# Seating an antibody Fv on a DUF6877 protein

The starting design is an antibody Fv whose heavy and light chains sit together on a largely helical patch of a DUF6877 domain-containing protein.

Target sequence: MNIKPVPVALVGETLKSFAPLYELNQIACELPLSVLSDVKQRIGDWLASGGKETDPYIKQQVAYAQKVYQALKGGEKG

Starting design: VH: QVQLQESGPGLVKPSQTLSLTCSFSGFSLTNDDDAVGWIRQPSGKGLEWLAHILYDDRKFYNPSLKSRLTISKDTSKNQVSLKITSVTAADTAVYFCAHLDFEFMYLDYWGQGTLVTVSS VL: DIQMTQSTSSLSASVGDRVTITCRASQSISSYLNWYQQKPGKAVKLLIYYASTLQSGVPSRFSGSGSGTDYTLTISSLQQEDFATYFCQQSTTQSLTFGQGTKLEIK

Folding the sequences together gives this model.
């Protein structure tokens, strides 16, 4: 019996992994607490005001957190 | 090249409804990066954001004025309209429309503004 | 609601001066702050967004800095065309709020 795998195994649950909040959660424990707290508050305020988690503003919040994460991993100089 | 232009009545009597139209070119309200907003400035005073509208028809209003404001769009004409009900002398201002970037929430292109006077 | 304060309403300076305009938020806005230039008879112009990113076509003598609640716009060598009113604006939520403006005048 031949079983074909799902062709989108690149990140497993690809549609769910495109959610910026899922991507934020993958790095959250590695972030400075002040950065994580600030980003989560801003995301929360945006959603409470009628924004969507897929809005460019939310993606930019997560991208900032990812940039901080990469800087911590790649550089010992701030 | 992005351009926006406001049109309005010039003079409105108290208690009437002020209607404004923003006509724009160089972009369309068809993607999630773009919004059109309205800002006003009373003579010699600061800038006050009123409302903005997105491609998917989401609308956002200044809470202190929300009960009097209605924003709408006609995407096929590249137009956005604002209505302000029950106007008083406090609504006398120059009214601007502007393109709002929805990634960083900045207003990068503005119209020249149109003066609206509320007077008996 | 986030209040933006520009403590100086008017500032006099000469061509060639280094000028600093300040803006304070009522709470931390994490660099979500934009600067605008307004001249009579002209469209309002975006200068700087996200505290320090220079908008395309804006001269490099303009710069922005700050973090948390305190932000500055700096003009490194004032030119004749820079005499205008300057506004800051916070961009942390859907409710946009502006400072009251700082008018830069020729001495």
């Amino acid at each position: 019996m031949n079983i074909k795998p799902v062709p989108v195994a690149l990140v497993g649950e690809t549609l769910k992994s495109f959610a910026p909040l899922y991507e934020l959660n993958q790095i959250a424990c590695e972030l400075p607490l002040s950065v994580l707290s600030d980003v989560k508050q801003r995301i929360g305020d945006w959603l409470a005001s009628g924004g969507k988690e897929t809005d460019p503003y939310i993606k930019q919040q997560v991208a900032y957190a990812q940039k901080v994460y990469q800087a911590l991993k790649g550089g010992e100089k701030g | 090249q992005v351009q926006l232009q406001e049109s309005g009545p010039g003079l409105v009597k108290p208690s009437q409804t002020l209607s404004l139209t923003c006509s724009f070119s160089g972009f369309s309200l068809t993607n999630d990066d773009d919004a059109v907003g309205w800002i006003r400035q009373p003579s010699g005073k600061g800038l006050e954001w009123l409302a903005h509208i997105l491609y998917d028809d989401r609308k956002f209003y200044n809470p202190s004025l929300k009960s009097r404001l209605t924003i709408s769009k006609d995407t096929s004409k590249n137009q956005v309209s604002l209505k302000i009900t029950s106007v008083t002398a406090a609504d006398t201002a120059v009214y601007f429309c502007a393109h709002l970037d929805f990634e960083f929430m900045y207003l990068d292109y503005w119209g020249q503004g149109t003066l609206v006077t509320v007077s008996s | 609601d986030i209040q933006m304060t520009q403590s100086t309403s008017s500032l006099s300076a000469s061509v060639g001066d280094r000028v600093t305009i300040t803006c304070r938020a009522s709470q931390s806005i994490s660099s979500y702050l934009n600067w605008y230039q307004q001249k009579p008879g002209k469209a309002v112009k975006l200068l700087i967004y996200y505290a320090s990113t220079l908008q395309s076509g804006v001269p490099s003598r303009f710069s922005g800095s700050g973090s948390g609640t305190d932000y500055t716009l700096t003009i490194s060598s004032l030119q004749q065309e820079d005499f205008a009113t300057y506004f800051c604006q916070q961009s942390t939520t859907q409710s946009l709020t502006f400072g009251q403006g700082t008018k830069l005048e020729i001495k």

All structures and binding outcomes here are computed, and none has been measured. Numbering runs sequentially along each chain, not by an antibody scheme.

Heavy Phe102, Glu103, Phe104 and Met105 in CDR-H3 cover target Trp46, Asp55, Pro56, Tyr57 and Gln60. Heavy Asp56 and Arg58 form salt bridges with target Lys52 and Asp55, respectively. The light chain reaches target Asp38, Arg42 and Gln61 through CDR-L1, and target Trp46, Ser49 and Tyr57 through CDR-L3.

Each mutant is made from, and compared with, the best design so far, called the template.

## 1. Light Ile29Pro + Ser30Asp

Light Ile29 grazes target Arg42, and light Ser30 hydrogen-bonds to target Asp38 and Arg42. Is Ile29Pro + Ser30Asp worth making?

Probably not; binding is predicted to fall sharply. The mutant cannot be placed reliably on the target. Proline may distort the loop, and aspartate may repel target Asp38, but their effects cannot be separated.

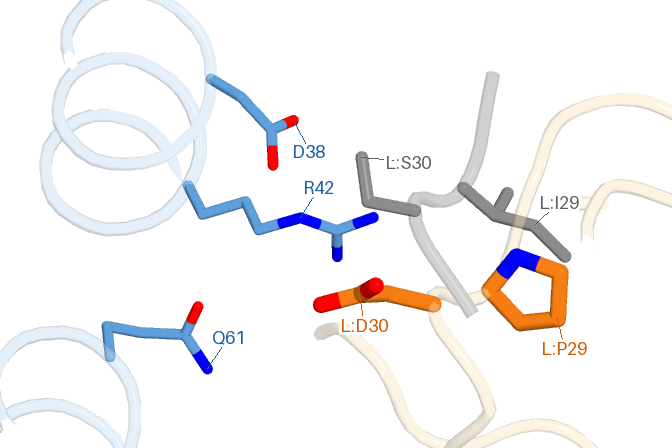
Light Ile29Pro + Ser30Asp, with old side chains in gray, new ones in orange, and target Asp38, Arg42 and Gln61 in blue. Dashes in these pictures mark polar contacts in a single prediction; only those that persist from model to model count as bonds in the text.

## 2. Light Ser91Gly

Light Ser91 in CDR-L3 only brushes target Tyr57. Does Ser91Gly make the association less stable?

No, the association is predicted to become far more stable, and this mutant becomes the template. Glycine has equally little contact, but nearby light Thr93 now rests against target Asp45. Removing the side chain may let the loop settle closer to the target helix.

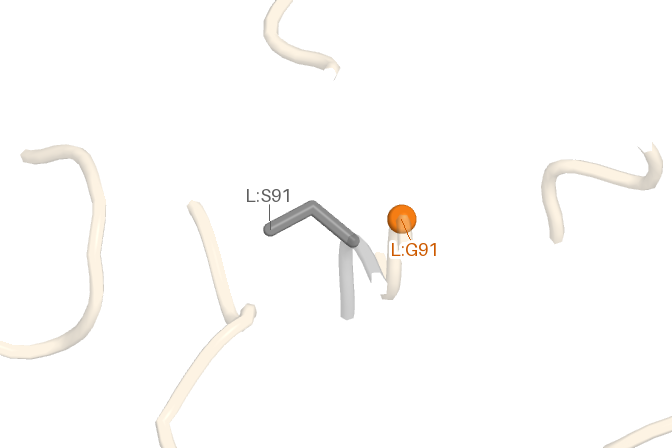
Light Ser91Gly, with no target residue near enough to be drawn.

## 3. Light Ser28Tyr

Light Ser28 in CDR-L1 scarcely reaches target Arg42. Is the Ser28Tyr mutant worse at binding than the template?

Yes, it is predicted to be much worse, so serine stays. The new ring lies against target Asp38. That contact does not explain so large a loss, but it shows that touching more of the target need not help.

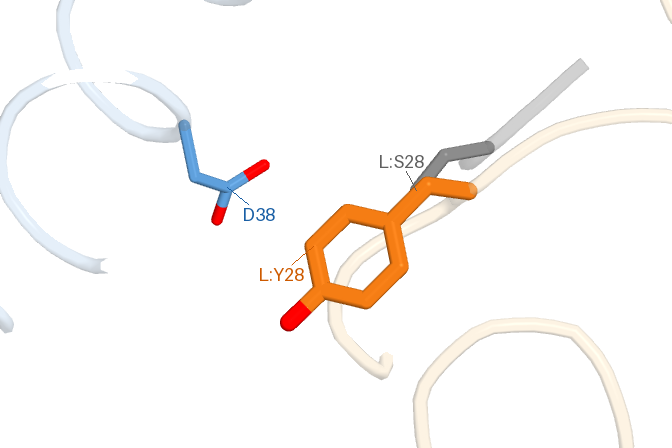
Light Ser28Tyr beside target Asp38.

## 4. Heavy Asp33Tyr

Heavy Asp33 in CDR-H1 makes glancing contact with target Pro56. If the Asp33Tyr mutant were built, would it beat the template?

Most likely, yes: predicted binding improves, and the edit is carried forward. Tyrosine packs against target Pro56. Aromatic faces pair well with proline rings, so it probably offers a better surface than a small, charged carboxylate.

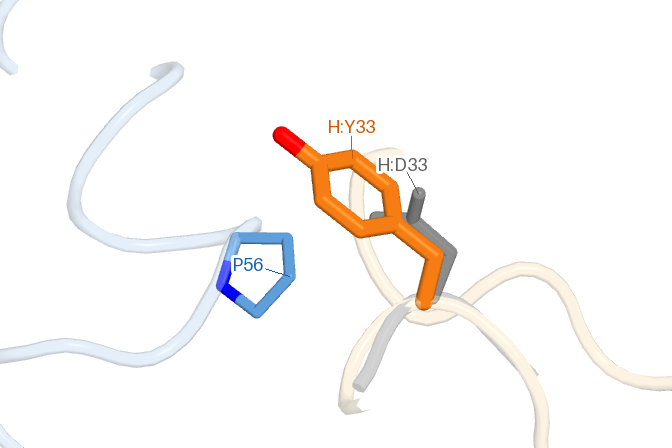
Heavy Asp33Tyr beside target Pro56.

## 5. Light Ser28Leu

Light Ser28 still only skims target Arg42. Does the Ser28Leu mutant bind less well than the template?

No, it is expected to bind about as well, and the template stays. Leucine also just skims target Arg42, so its greasy side chain probably finds little to bury itself against.

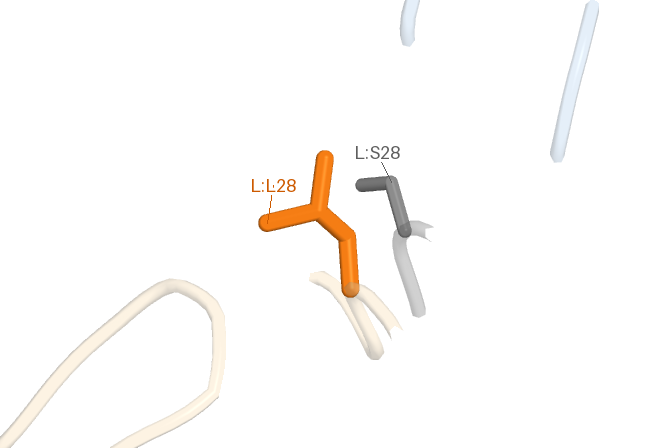
Light Ser28Leu, with no target residue close enough to appear.

## 6. Heavy Phe104Ser + light Gln94Arg

Heavy Phe104 leans on target Gln60. Light Gln94 contacts target Trp46 and Ser49, with a backbone hydrogen bond to the latter. Would heavy Phe104Ser + light Gln94Arg disrupt binding?

Yes, severe disruption is predicted, and neither edit is kept. No dependable bound arrangement emerges. Serine gives up a broad packing surface, while arginine brings length and charge to an uncharged contact; either or both could be responsible.

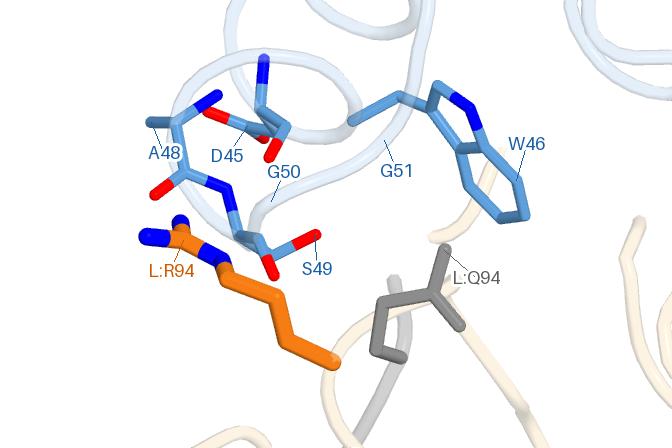
Light Gln94Arg laid onto the template's pose, near target Asp45, Trp46 and Ser49.

## 7. Light Tyr50Gly

Light Tyr50 in CDR-L2 lies at the fringe of target Gln60 and Tyr64. Is Tyr50Gly a worthwhile edit?

Probably not; a large drop in binding is predicted, and tyrosine stays. Glycine makes no consistent target contact. The lost contacts seem too faint to explain the drop, so the ring may also support neighbouring binder loops.

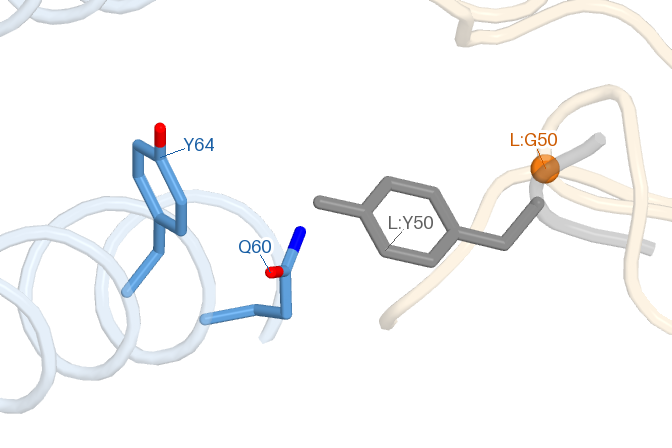
Light Tyr50Gly with target Gln60 and Tyr64.

## 8. Heavy Glu103His

Heavy Glu103 in CDR-H3 sits against target Pro56 and Gln60. Does Glu103His destabilize the association?

Yes, the modelled association is far less stable, and the edit is dropped. Histidine keeps the contact with target Pro56 but loses target Gln60, and light Gln94 loses its backbone hydrogen bond to target Ser49. A ring in place of the flexible acid may shift how the whole Fv sits.

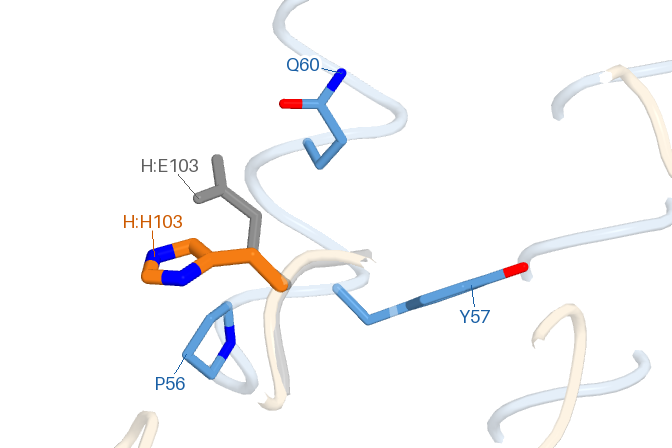
Heavy Glu103His with target Pro56, Tyr57 and Gln60.

## 9. Heavy Tyr33Val + Phe104Met

Heavy Tyr33 covers target Pro56, and heavy Phe104 meets target Gln60. Is the Tyr33Val + Phe104Met mutant a poorer binder than the template?

Yes, it is predicted to be far poorer, and both rings stay. The new side chains keep the same partners. However, heavy Phe102 gains contact with target Pro56 while losing its backbone-to-backbone hydrogen bond with target Tyr57, and heavy Glu103 leaves target Gln60. This suggests that CDR-H3 shifts, though neither edit can be singled out.

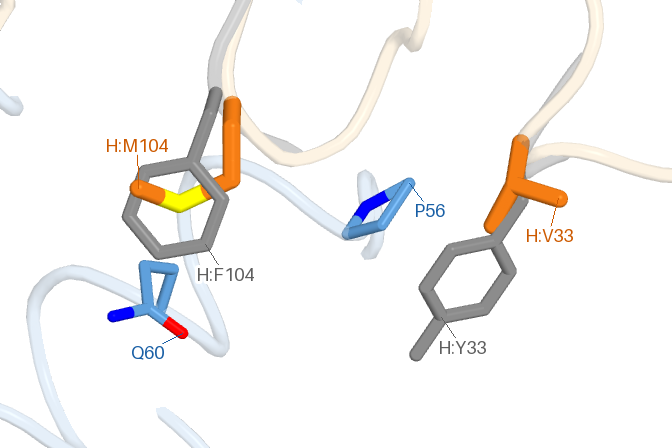
Heavy Tyr33Val + Phe104Met with target Pro56 and Gln60.

## 10. Heavy Asp32Trp + Met105Val

Heavy Asp32 rests on target Pro56, and heavy Met105 on target Trp46 and Tyr57. Once built, would the Asp32Trp + Met105Val mutant outdo the template?

Probably not; its predicted binding falls far short, and it is set aside. Its placement is too uncertain to assign contacts. Tryptophan may crowd CDR-H1, or the short, branched valine may fail to reach the target's aromatic pair.

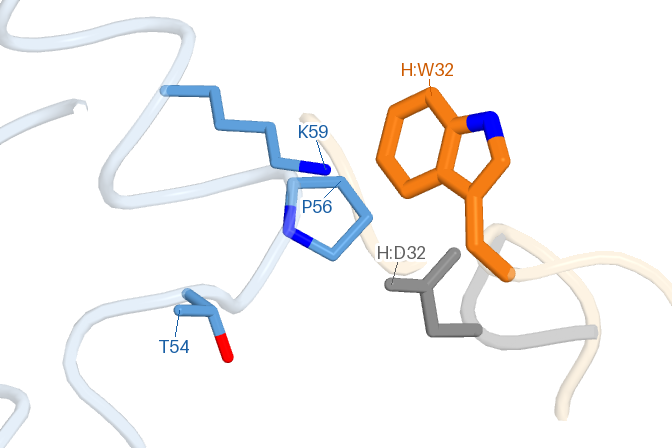
Heavy Asp32Trp laid onto the template's pose, with target Thr54, Pro56 and Lys59.

## 11. Light Ser28Trp

Light Ser28 has only marginal contact with target Arg42. Does the Ser28Trp mutant bind less well than the template?

No, computed binding is about equal, and the template is unchanged. Tryptophan merely grazes target Asp38. Since leucine and tryptophan are both tolerated, neither bulk nor aromaticity alone accounts for the loss with tyrosine.

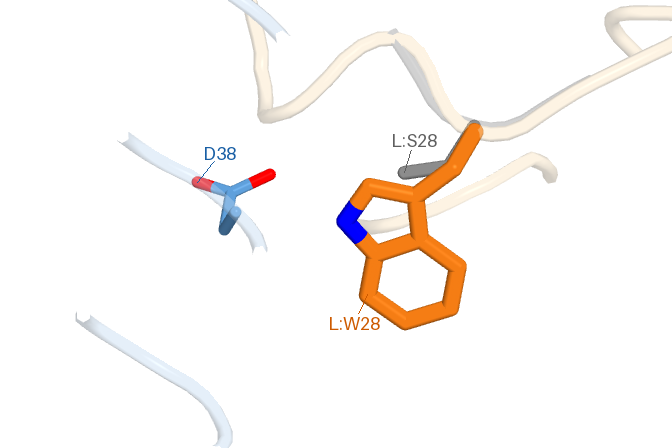
Light Ser28Trp beside target Asp38.

## 12. Light Ser30Arg

Light Ser30 hydrogen-bonds to target Asp38 and Arg42. Would Ser30Arg disrupt binding?

Yes, predicted binding suffers badly, so serine remains. Arginine forms a salt bridge with target Asp38, hydrogen-bonds to target Gln61 and presses on target Arg42 and Tyr64, while light Ser28 gains a backbone hydrogen bond to target Arg42.

But the new positive charge lies close to that of target Arg42. Light Thr93 also loses target Asp45, and light Gln94 its backbone hydrogen bond to target Ser49. Repulsion and a loosened CDR-L3 probably outweigh the gains.

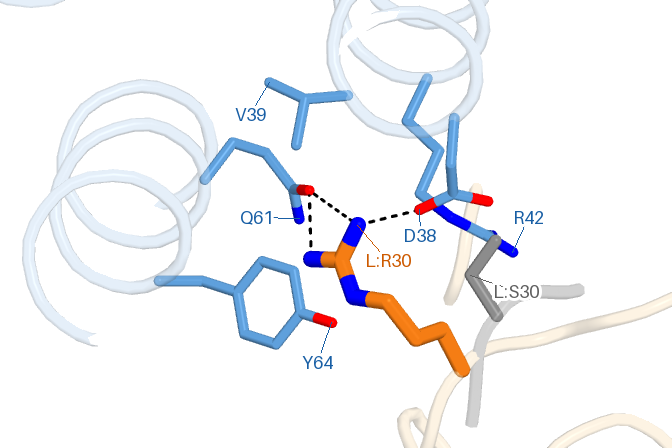
Light Ser30Arg among target Asp38, Arg42, Gln61 and Tyr64.

## 13. Heavy Tyr33Asp + Phe102Met

Heavy Tyr33 lies on target Pro56. Heavy Phe102 contacts target Trp46 and Asp55, and its backbone hydrogen-bonds to that of target Tyr57. Is Tyr33Asp + Phe102Met worth adopting?

Probably not; binding is predicted to fall, and the template stands. Aspartate hardly reaches target Pro56. Methionine keeps target Trp46 and the backbone bond but loses target Asp55. Undoing the edit of mutant 4 could explain the decline by itself, so methionine's share is unclear.

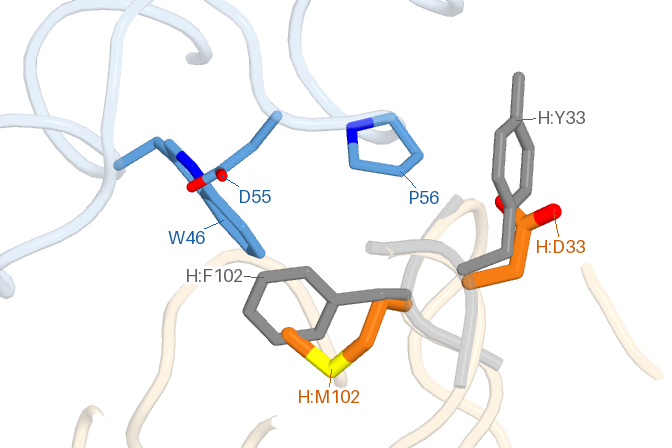
Heavy Tyr33Asp + Phe102Met with target Trp46, Asp55 and Pro56.

## 14. Light Gln27Arg

Light Gln27 in CDR-L1 brushes target Asp45. Does Gln27Arg make the complex less stable?

No, predicted stability is about the same, and the edit is not kept. Arginine forms a salt bridge with target Asp45. At the rim of the interface, that attraction may only repay the cost of displacing water and ordering a long side chain.

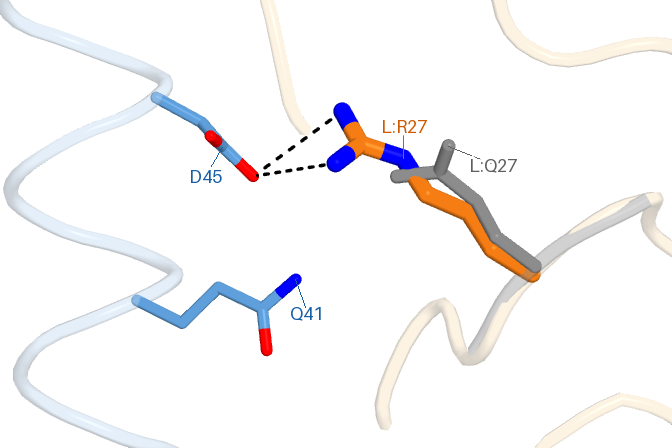
Light Gln27Arg with target Gln41 and Asp45.

## 15. Light Tyr50Val

Light Tyr50 makes faint contact with target Gln60 and Tyr64. Is the Tyr50Val mutant worse at binding than the template?

Yes, it is computed to be far worse and is discarded. Valine holds no lasting target contact. Light Thr93 parts from target Asp45, and light Gln94 loses its backbone hydrogen bond to target Ser49. Together with the glycine result, this suggests a supporting role that small side chains cannot fill.

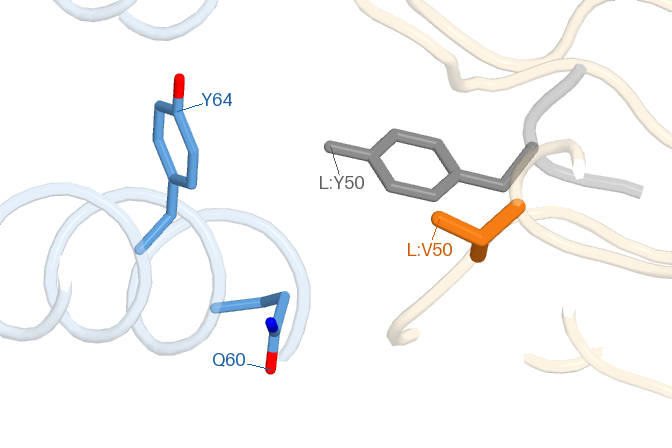
Light Tyr50Val with target Gln60 and Tyr64.

## 16. Light Tyr32Phe + Ser95Tyr

Light Tyr32 contacts target Tyr57 and Gln61, hydrogen-bonding to the latter, while light Ser95 has no regular target partner. If built, would the Tyr32Phe + Ser95Tyr mutant beat the template?

Most likely, yes. Binding is predicted to improve, and both edits join the template. Phenylalanine gives up the hydrogen bond but nestles against target Arg42, Tyr57, Gln60 and Gln61. Light Tyr95 reaches target Ser49, and heavy Glu103 regains a backbone hydrogen bond to target Gln60. Broader packing probably helps, though neither edit alone can be credited.

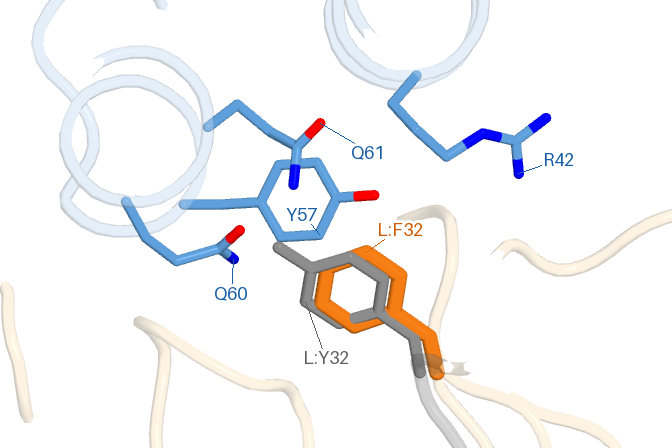
Light Tyr32Phe with target Arg42, Tyr57, Gln60 and Gln61.

## 17. Light Thr92Tyr + Gln94Asn

Light Thr92 touches target Arg42 and has a backbone hydrogen bond to target Tyr57. Light Gln94 lies against target Trp46 and Ser49, with a backbone hydrogen bond to the latter. Does the Thr92Tyr + Gln94Asn mutant bind less well than the template?

Yes, weaker binding is predicted, and neither edit is kept. Both backbone bonds survive. Tyrosine adds packing and a hydrogen bond with target Asp45, while asparagine trades packing against target Ser49 for a hydrogen bond to it. The contacts do not clearly explain the loss; the new bonds may simply replace ones made with water.

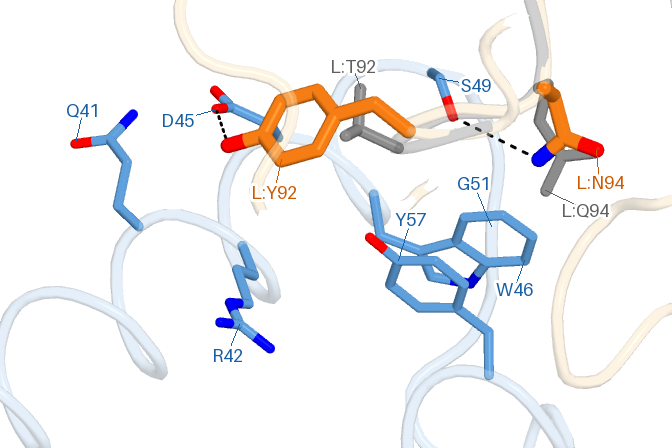
Light Thr92Tyr + Gln94Asn with target Arg42, Asp45, Trp46, Ser49 and Tyr57.

## The resulting design and what the target wants

Mutant 16 ranks highest, with predicted binding far better than the start's and a confidently modelled interface. It carries heavy Asp33Tyr and light Tyr32Phe + Ser91Gly + Ser95Tyr.

Final design: VH: QVQLQESGPGLVKPSQTLSLTCSFSGFSLTNDYDAVGWIRQPSGKGLEWLAHILYDDRKFYNPSLKSRLTISKDTSKNQVSLKITSVTAADTAVYFCAHLDFEFMYLDYWGQGTLVTVSS VL: DIQMTQSTSSLSASVGDRVTITCRASQSISSFLNWYQQKPGKAVKLLIYYASTLQSGVPSRFSGSGSGTDYTLTISSLQQEDFATYFCQQGTTQYLTFGQGTKLEIK

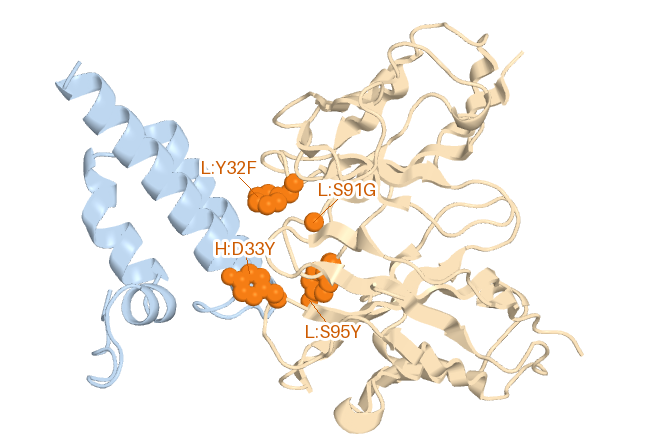
The whole final complex, with the target in pale blue, the binder in pale orange and side chains that differ from the start as orange spheres.

In the heavy chain, the predictions favor large nonpolar side chains over target Trp46, Tyr57 and Gln60, supplied by heavy Phe102, Phe104 and Met105, although these were changed only in paired edits. They favor an aromatic ring at heavy 33 against target Pro56, and glutamate over histidine at heavy 103. The salt bridges from heavy Asp56 and Arg58 persist, but their value is untested.

In the light chain, they favor a small polar residue at 30 beside target Asp38 and Arg42, tyrosine at 50 and glycine at 91. Light Phe32 and Tyr95 are favored as a pair, with light Thr92, Thr93 and Gln94 lying along the target helix from Arg42 to Ser49.

The predictions argue against arginine at light 30, small side chains at light 50 and tyrosine at light 28, while the other edits tried at light 27 and 28 offer nothing. Overall, they favor close packing and preserved backbone hydrogen bonds over added salt bridges.